Interviewer: The site includes a lone tryptophan, set in a loop. What protein does it belong to?

Designer: Glycine cleavage system protein H from Niastella, and the binder is a nanobody. Every structure and outcome here is an in silico prediction from a model's assessment of the interface, not a measurement.

Interviewer: The target sequence is: MSKSKFVKRDLYYTNDHEWIDYQGSVAYVGICEFKLKGIKQVHQMLFPEMLGVMKKGEVIATIHYEDYKISIHMPVDGKIVSINEALLPEGNNLLLTQPENNGWVALIVPSQPYERKGLLQPEQYRIFTKRKF

The starting nanobody is: QVQLQESGGGLVQPGGSLRLSCAASGDIDSIRRMGWYRQSPGKQRELVATIRSNGNTAHVYSVKGRFTISRENAKNAWYLQMNSLKPEDTGVYYCHAFDSSGRESWGQGTQVTVSS

A model of the two together, with the target as the first chain:
């Protein structure tokens, strides 16, 4: 049972593999490693030119690799107040090496404090990602 | 619990600089995120910048390139360097801590006035 060395996170997940880490009135948003499996190099991260008030499900960033792209969506209604500019330089690997920590994508202010409707808890997400059909 | 004390506010002309300091005491090891917020009269308190316990920073769009949040590891102190100040930056600036138990701590605030 490890403590004091770890900062406890308050994580929830979408069905599209976005994570949100609630830290009071703000939250960090990113993409789970599961969605990035098989990608060896990110060519480019693109963000909309004007980020601000967003609805759940709107595209907040696009990951470009080879001839493919993956969209990252807003997990709850809210306002994007910052993006992680460490992801912008071409050829950086922060997203692939630390997608669920320092590779966060956006810092947001949710429209409803601590909004969690429709999000998966960690246990639910773990089951969701391990299901076989 | 964490106790926070701000200092460094004052009156400055547009284009000037100020450095705010926040001294923290108490259960410092529990802090997940430190932040600076500001409040103009009649407006809601708004985020300015944050720094996570691992050193990762974020600044809101309105202050990017002008303000820098930082930490002095040895002194349990956090700073907000404010450059190229504008009248719109006028307000009371609060140091804020968010801990691993979900508790928030606020300082008393320090006034920053940017007057043309």
């Amino acid at each position: 049972m490890s403590k004091s060395k770890f900062v406890k996170r308050d994580l929830y997940y979408t069905n599209d593999h976005e994570w949100i880490d609630y830290q009071g009135s703000v939250a960090y948003v990113g993409i789970c490693e599961f969605k990035l499996k098989g990608i060896k190099q990110v060519h480019q991260m693109l963000f909309p030119e004007m980020l601000g008030v967003m609805k759940k499900g709107e595209v907040i960033a696009t990951i470009h690799y080879e001839d493919y792209k993956i969209s990252i969506h807003m997990p709850v209604d809210g306002k994007i107040v910052s993006i992680n500019e460490a992801l912008l330089p071409e050829g950086n690997n922060l997203l692939l090496t630390q997608p669920e920590n320092n590779g966060w994508v956006a810092l947001i202010v949710p429209s409803q404090p601590y909004e969690r409707k429709g999000l998966l808890q960690p246990e639910q997400y773990r089951i969701f990602t391990k299901r076989k059909f | 619990q964490v106790q926070l004390q701000e200092s460094g506010g004052g009156l400055v002309q547009p284009g000037g600089s100020l450095r705010l300091s926040c001294a923290a005491s108490g259960d410092i090891d529990s802090i997940r995120r430190m932040g600076w917020y500001r409040q103009s009269p009649g407006k809601q308190r708004e985020l300015v910048a944050t720094i996570r316990s691992n050193g990762n920073t974020a600044h809101v769009y309105s202050v990017k390139g002008r303000f820098t949040i930082s930490r002095e590891n040895a002194k349990n102190a956090w700073y907000l360097q404010m450059n190229s100040l504008k009248p719109e930056d006028t307000g009371v600036y609060y140091c804020h801590a968010f801990d691993s138990s979900g508790r928030e701590s606020w300082g008393q605030g320090t006034q920053v006035t940017v007057s043309s």

Numbering runs sequentially along each chain, with no antibody scheme. What happens with H59S, in CDR2?

Designer: The binder's His59 hydrogen-bonds through its backbone to the target's Ser82. With serine, predicted binding is reduced. The backbone bond survives, but the binder's Arg32 loses its contact with the target's Val7 and its salt bridge to Asp21. Nothing local explains those distant losses.

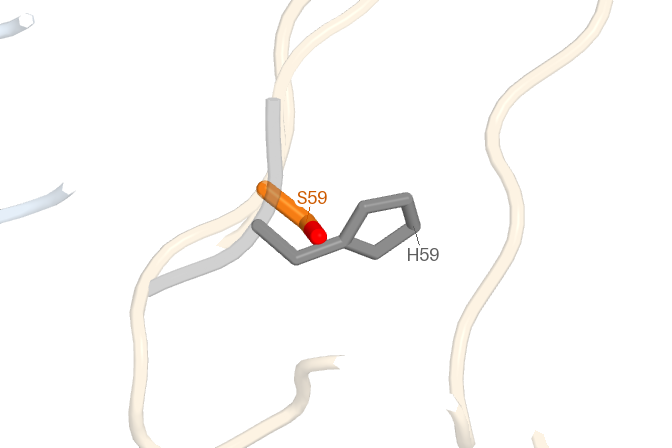
H59S, with the old side chain gray and the new one orange; target residues, blue in these close-ups, are too distant to appear here. Throughout, dashed lines are the polar contacts of just the one model drawn; a bond that most other predictions lack is treated as absent in the text.

Interviewer: What about F98L, in CDR3?

Designer: Phe98 rests against the target's Gln23 and Gly24. The candidate underperforms in silico. Leucine keeps Gln23 but loses Gly24, perhaps because it covers less surface than a flat ring. Elsewhere the binder's Tyr61 gains the target's Ile83, but Arg32 again lets go of Val7 and Asp21, and the binder's Asn56 stops packing against that tryptophan, Trp104.

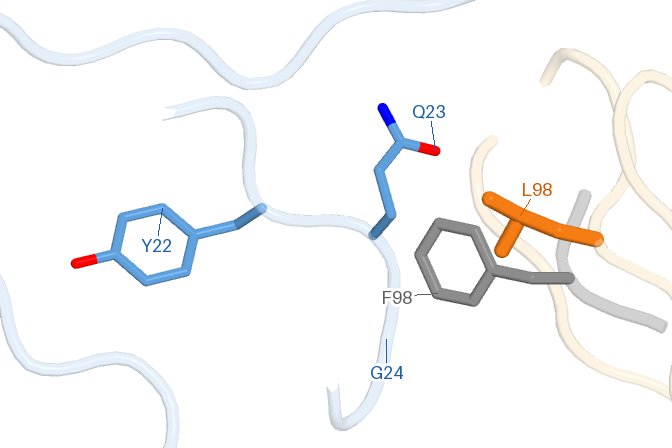
F98L beside the target's Tyr22, Gln23 and Gly24.

Interviewer: And R52N, back in CDR2?

Designer: Arg52 lies against the target's Tyr28 and hydrogen-bonds to Asn101, including its backbone, while sitting near the like charge of Arg9. The replacement is predicted to be severely damaging, and the model finds no reliable pose. Asparagine removes the charge but may be too short to lie along Tyr28.

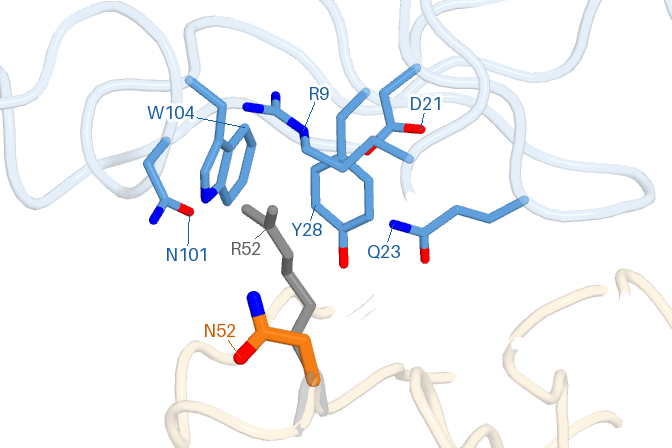
R52N overlaid on the incumbent's pose, near the target's Arg9, Tyr28 and Asn101.

Interviewer: How does A58L fare, in the same loop?

Designer: Ala58 sets its methyl group against the target's Trp104. Predicted binding is sharply reduced with leucine, and no convincing complex forms. The binder probably comes so close to the indole ring here that a branched side chain has no room.

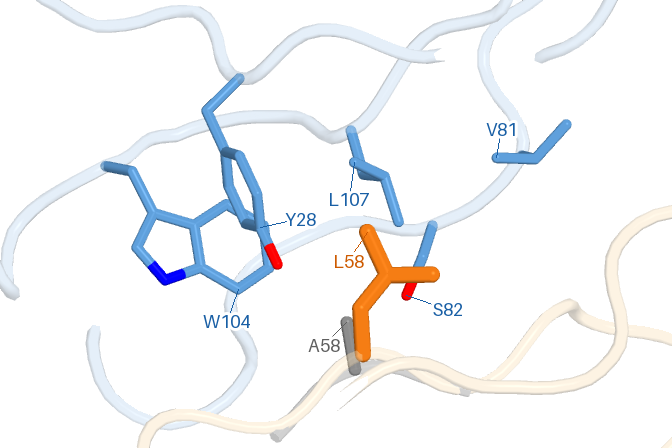
A58L overlaid on the incumbent's pose, near the target's Ser82, Trp104 and Leu107.

Interviewer: What does F98T do?

Designer: It replaces the ring lying over the target's Gln23 and Gly24, and it underperforms badly in silico. The model cannot place the binder with confidence. Glycine leaves the target's backbone open to a broad, flat partner, and small, polar threonine likely covers even less of it than leucine.

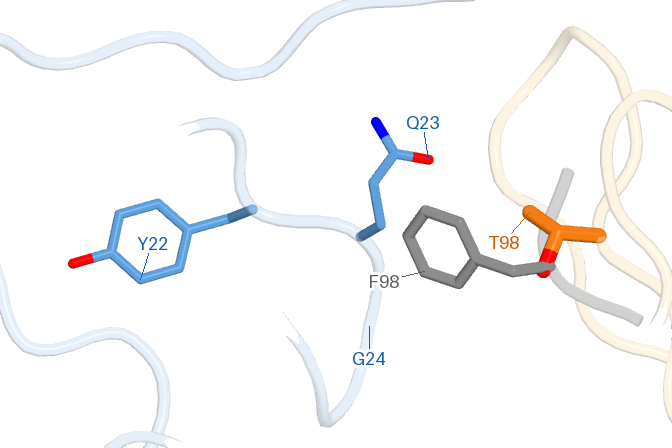
F98T with the target's Tyr22, Gln23 and Gly24.

Interviewer: Take R33Q, in CDR1.

Designer: Arg33 packs along the target's Gln23 and hydrogen-bonds to it, backbone included. Predicted binding is greatly reduced. Gln33 bonds to the target's Tyr28 instead, and the binder's Leu47 picks up Val26, but the Arg32 salt bridge to Asp21 disappears. The new contacts seem a poor exchange for arginine's hold on Gln23.

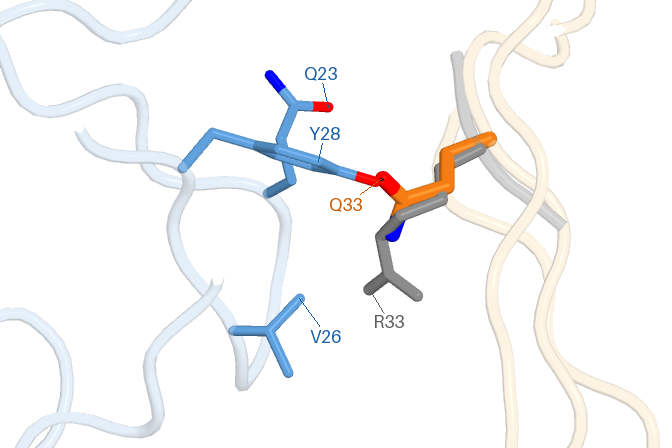
R33Q among the target's Gln23, Val26 and Tyr28.

Interviewer: And its neighbor, with R32K?

Designer: Arg32 runs along the target's Val7, Lys8 and Arg9, hydrogen-bonds to the backbones of Lys8 and Tyr22, and pairs with Asp21. Lysine is predicted to be highly damaging, leaving no dependable pose. Positive charge alone appears insufficient: arginine's flat guanidinium group can donate hydrogen bonds in several directions over a wider span than lysine's amine.

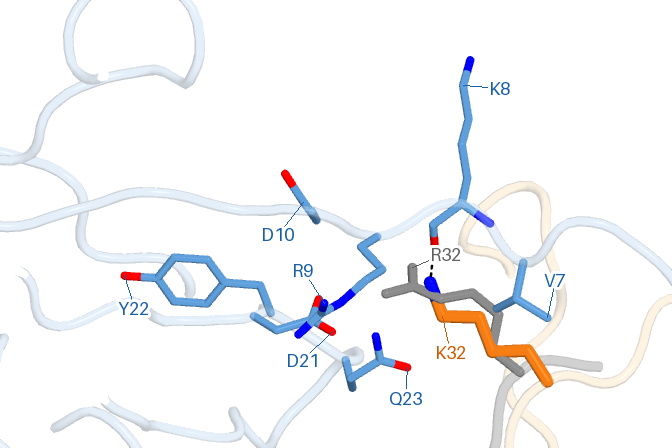
R32K near the target's Val7, Lys8, Arg9, Asp21 and Tyr22.

Interviewer: What about R52Q?

Designer: Again this removes the arginine that touches the target's Tyr28 and Asn101 and sits near Arg9. The candidate outperforms the starting design in silico and becomes the incumbent. Gln52 keeps the Tyr28 packing and sheds the like charge, at the cost of the Asn101 bonds. Since asparagine is neutral too, the likely advantage is neutrality combined with enough length to reach the ring.

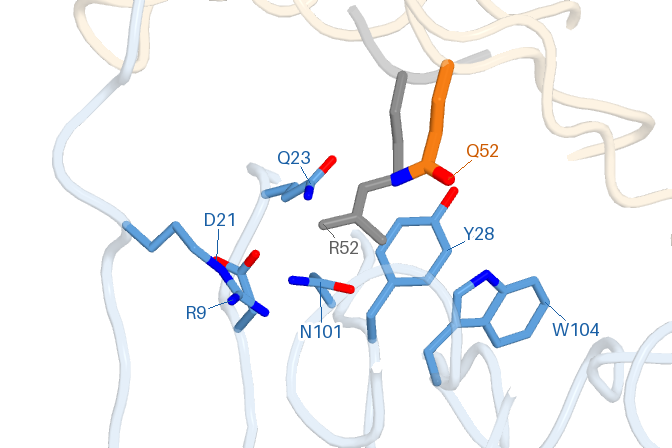
R52Q with the target's Arg9, Tyr28 and Asn101.

Interviewer: On that background, what does E104G do?

Designer: The binder's Glu104, in CDR3, only grazes the target's Gly24 and Ser25. Yet predicted binding is heavily reduced, with no trustworthy pose. Such faint contacts don't explain the result. Glycine may loosen the loop that carries Phe98, but that is conjecture.

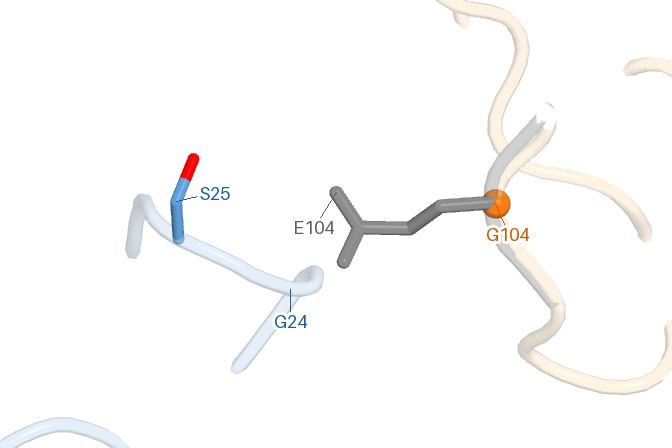
E104G overlaid on the incumbent's pose, beside the target's Gly24 and Ser25.

Interviewer: And A58G?

Designer: This removes the methyl that meets the target's Trp104. The candidate strongly underperforms in silico, and its placement is uncertain. Taken with leucine, that suggests a close fit: glycine would leave a gap at the ring and make the backbone more flexible.

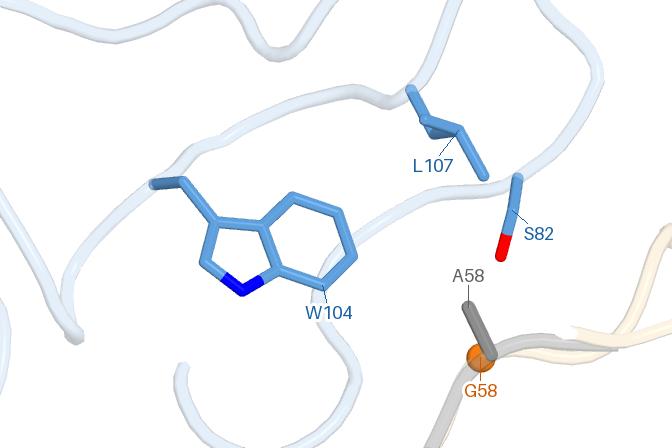
A58G near the target's Ser82, Trp104 and Leu107.

Interviewer: How about R32S?

Designer: In the current incumbent, Arg32 touches the target's Val7 and forms the Asp21 salt bridge, with the like-charged Arg9 nearby. Serine is predicted to be very damaging, and no credible pose emerges. It is uncharged and presumably too short for either contact, so any relief from repulsion seems to count for little.

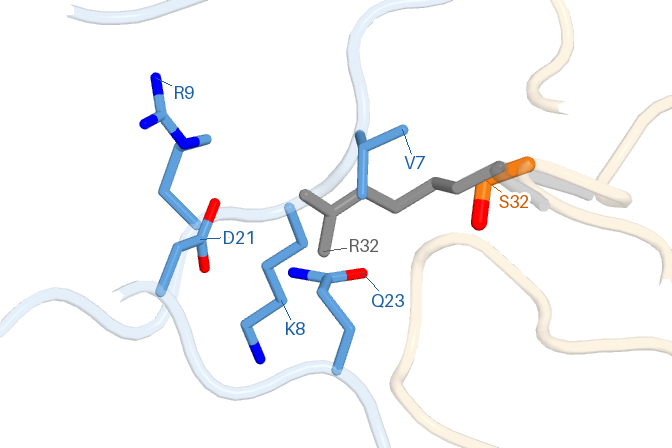
R32S with the target's Val7, Arg9 and Asp21.

Interviewer: What comes of F98N?

Designer: Phe98 still covers the target's Gln23 and Gly24, and with asparagine predicted binding is reduced by a wide margin. The model settles on no firm arrangement. As with threonine, a small polar group seems unable to stand in for a broad nonpolar face.

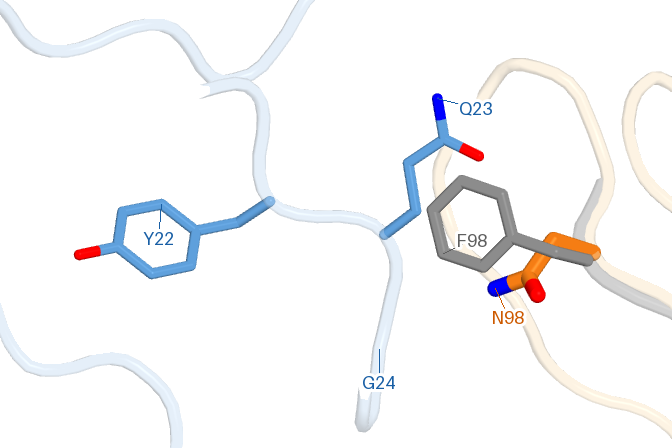
F98N overlaid on the incumbent's pose, beside the target's Tyr22, Gln23 and Gly24.

Interviewer: What about R32K now that Gln52 is present?

Designer: The arginine's partners are the target's Val7 and Asp21, and lysine falls far short here too, underperforming the incumbent in silico. This time there is a pose to read. Lys32 keeps Val7 but makes no salt bridge, and the binder's Leu47 loses the target's Leu107. Reaching Asp21 probably depends on arginine's length and shape.

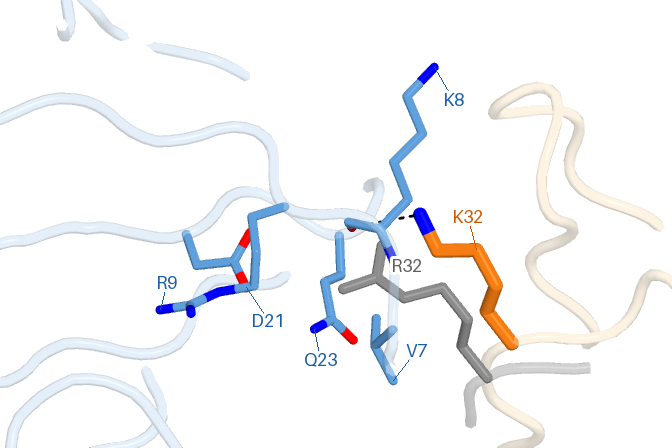
R32K on the Gln52 background, near the target's Val7, Arg9 and Asp21.

Interviewer: And an aromatic there, R32F?

Designer: Giving up arginine's contacts with the target's Val7 and Asp21 for a ring is predicted to be severely damaging. No pose is well supported. Phenylalanine could in principle pack against valine, but it offers a carboxylate no charge or hydrogen bond.

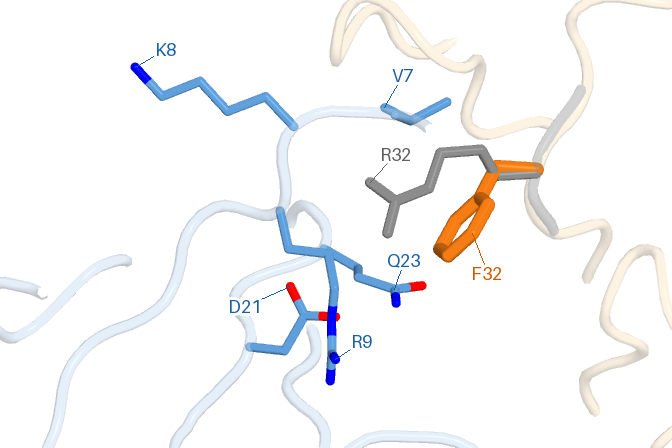
R32F overlaid on the incumbent's pose, near the target's Val7, Arg9 and Asp21.

Interviewer: What does R32Q give?

Designer: It replaces the same arginine, between the target's Val7, Arg9 and Asp21, and predicted binding is much reduced. Gln32 packs against Val7 and Lys8 and hydrogen-bonds to the Lys8 backbone, but the salt bridge is gone. So the swap favored at position 52 doesn't transfer, plausibly because this arginine has an acidic partner to lose.

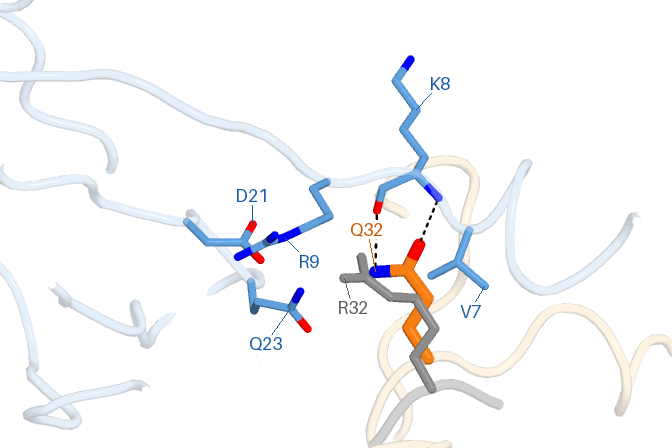
R32Q with the target's Val7, Lys8, Arg9 and Asp21.

Interviewer: How does A58R compare?

Designer: Ala58 remains against the target's Trp104, and arginine in its place underperforms dramatically in silico, without a reliable pose. Arginine often stacks well on tryptophan, but it needs space to do so. The leucine and glycine results also fit a gap sized for a methyl group.

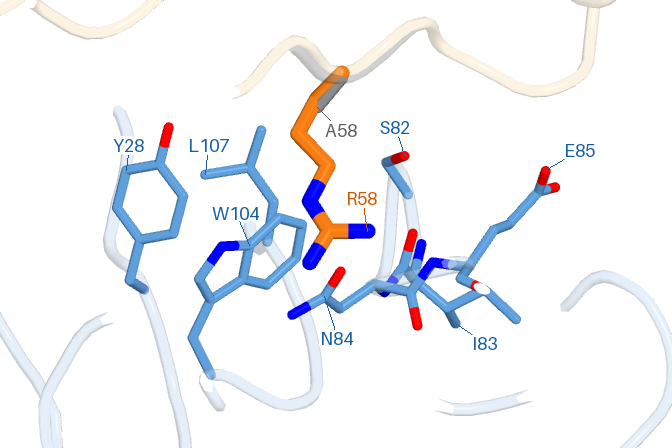
A58R overlaid on the incumbent's pose, near the target's Ser82, Glu85 and Trp104.

Interviewer: And S100W, in CDR3?

Designer: Ser100 touches the target's Val7. With tryptophan, predicted binding is improved, and the candidate becomes the incumbent. Trp100 keeps Val7 and extends over Lys5 and Phe6. The large indole probably buries nonpolar surface near the target's N-terminus that serine cannot reach.

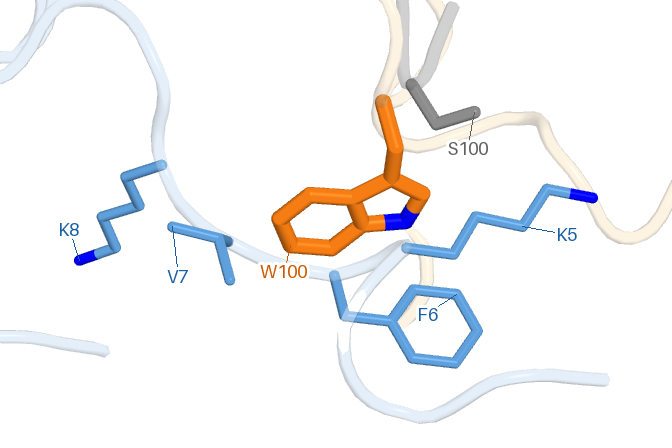
S100W against the target's Lys5, Phe6 and Val7.

Interviewer: Which design is best overall?

Designer: R52Q+S100W, whose predicted binding is greatly improved over the start, with a confidently modelled interface. Its sequence is: QVQLQESGGGLVQPGGSLRLSCAASGDIDSIRRMGWYRQSPGKQRELVATIQSNGNTAHVYSVKGRFTISRENAKNAWYLQMNSLKPEDTGVYYCHAFDWSGRESWGQGTQVTVSS

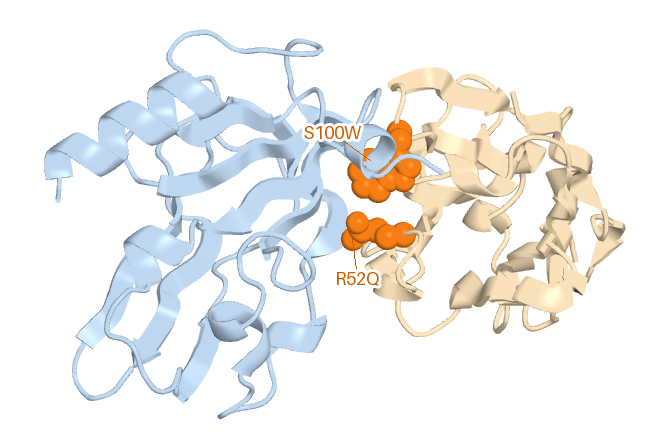
The whole final complex, with the target pale blue, the binder pale orange and the side chains that differ from the start as orange spheres.

Interviewer: What does this target want from a binder?

Designer: The predictions favor a pair of arginines in CDR1, Arg32 to pair with the target's Asp21 and Arg33 to hold its Gln23. In CDR2 they favor neutral, fairly long Gln52 against Tyr28, and little Ala58 against Trp104. In CDR3 they favor aromatics, with Phe98 over Gln23 and Gly24, and Trp100 across Lys5, Phe6 and Val7.

Other contacts in the final model are not tested directly. The binder's Asp27 and Lys64 form salt bridges with the target's Lys5 and Glu85, its Asn54 and Asn56 hydrogen-bond to Asn102 and Trp104, and its Tyr61 pairs backbone to backbone with Val81.

The predictions disfavor every replacement tried for the CDR1 arginines, even lysine at 32, along with a short side chain at 52, bulk or glycine at 58, and smaller nonaromatic residues at 98. They also favor keeping the binder's His59 and Glu104, whose side chains seem to matter more than their contacts suggest.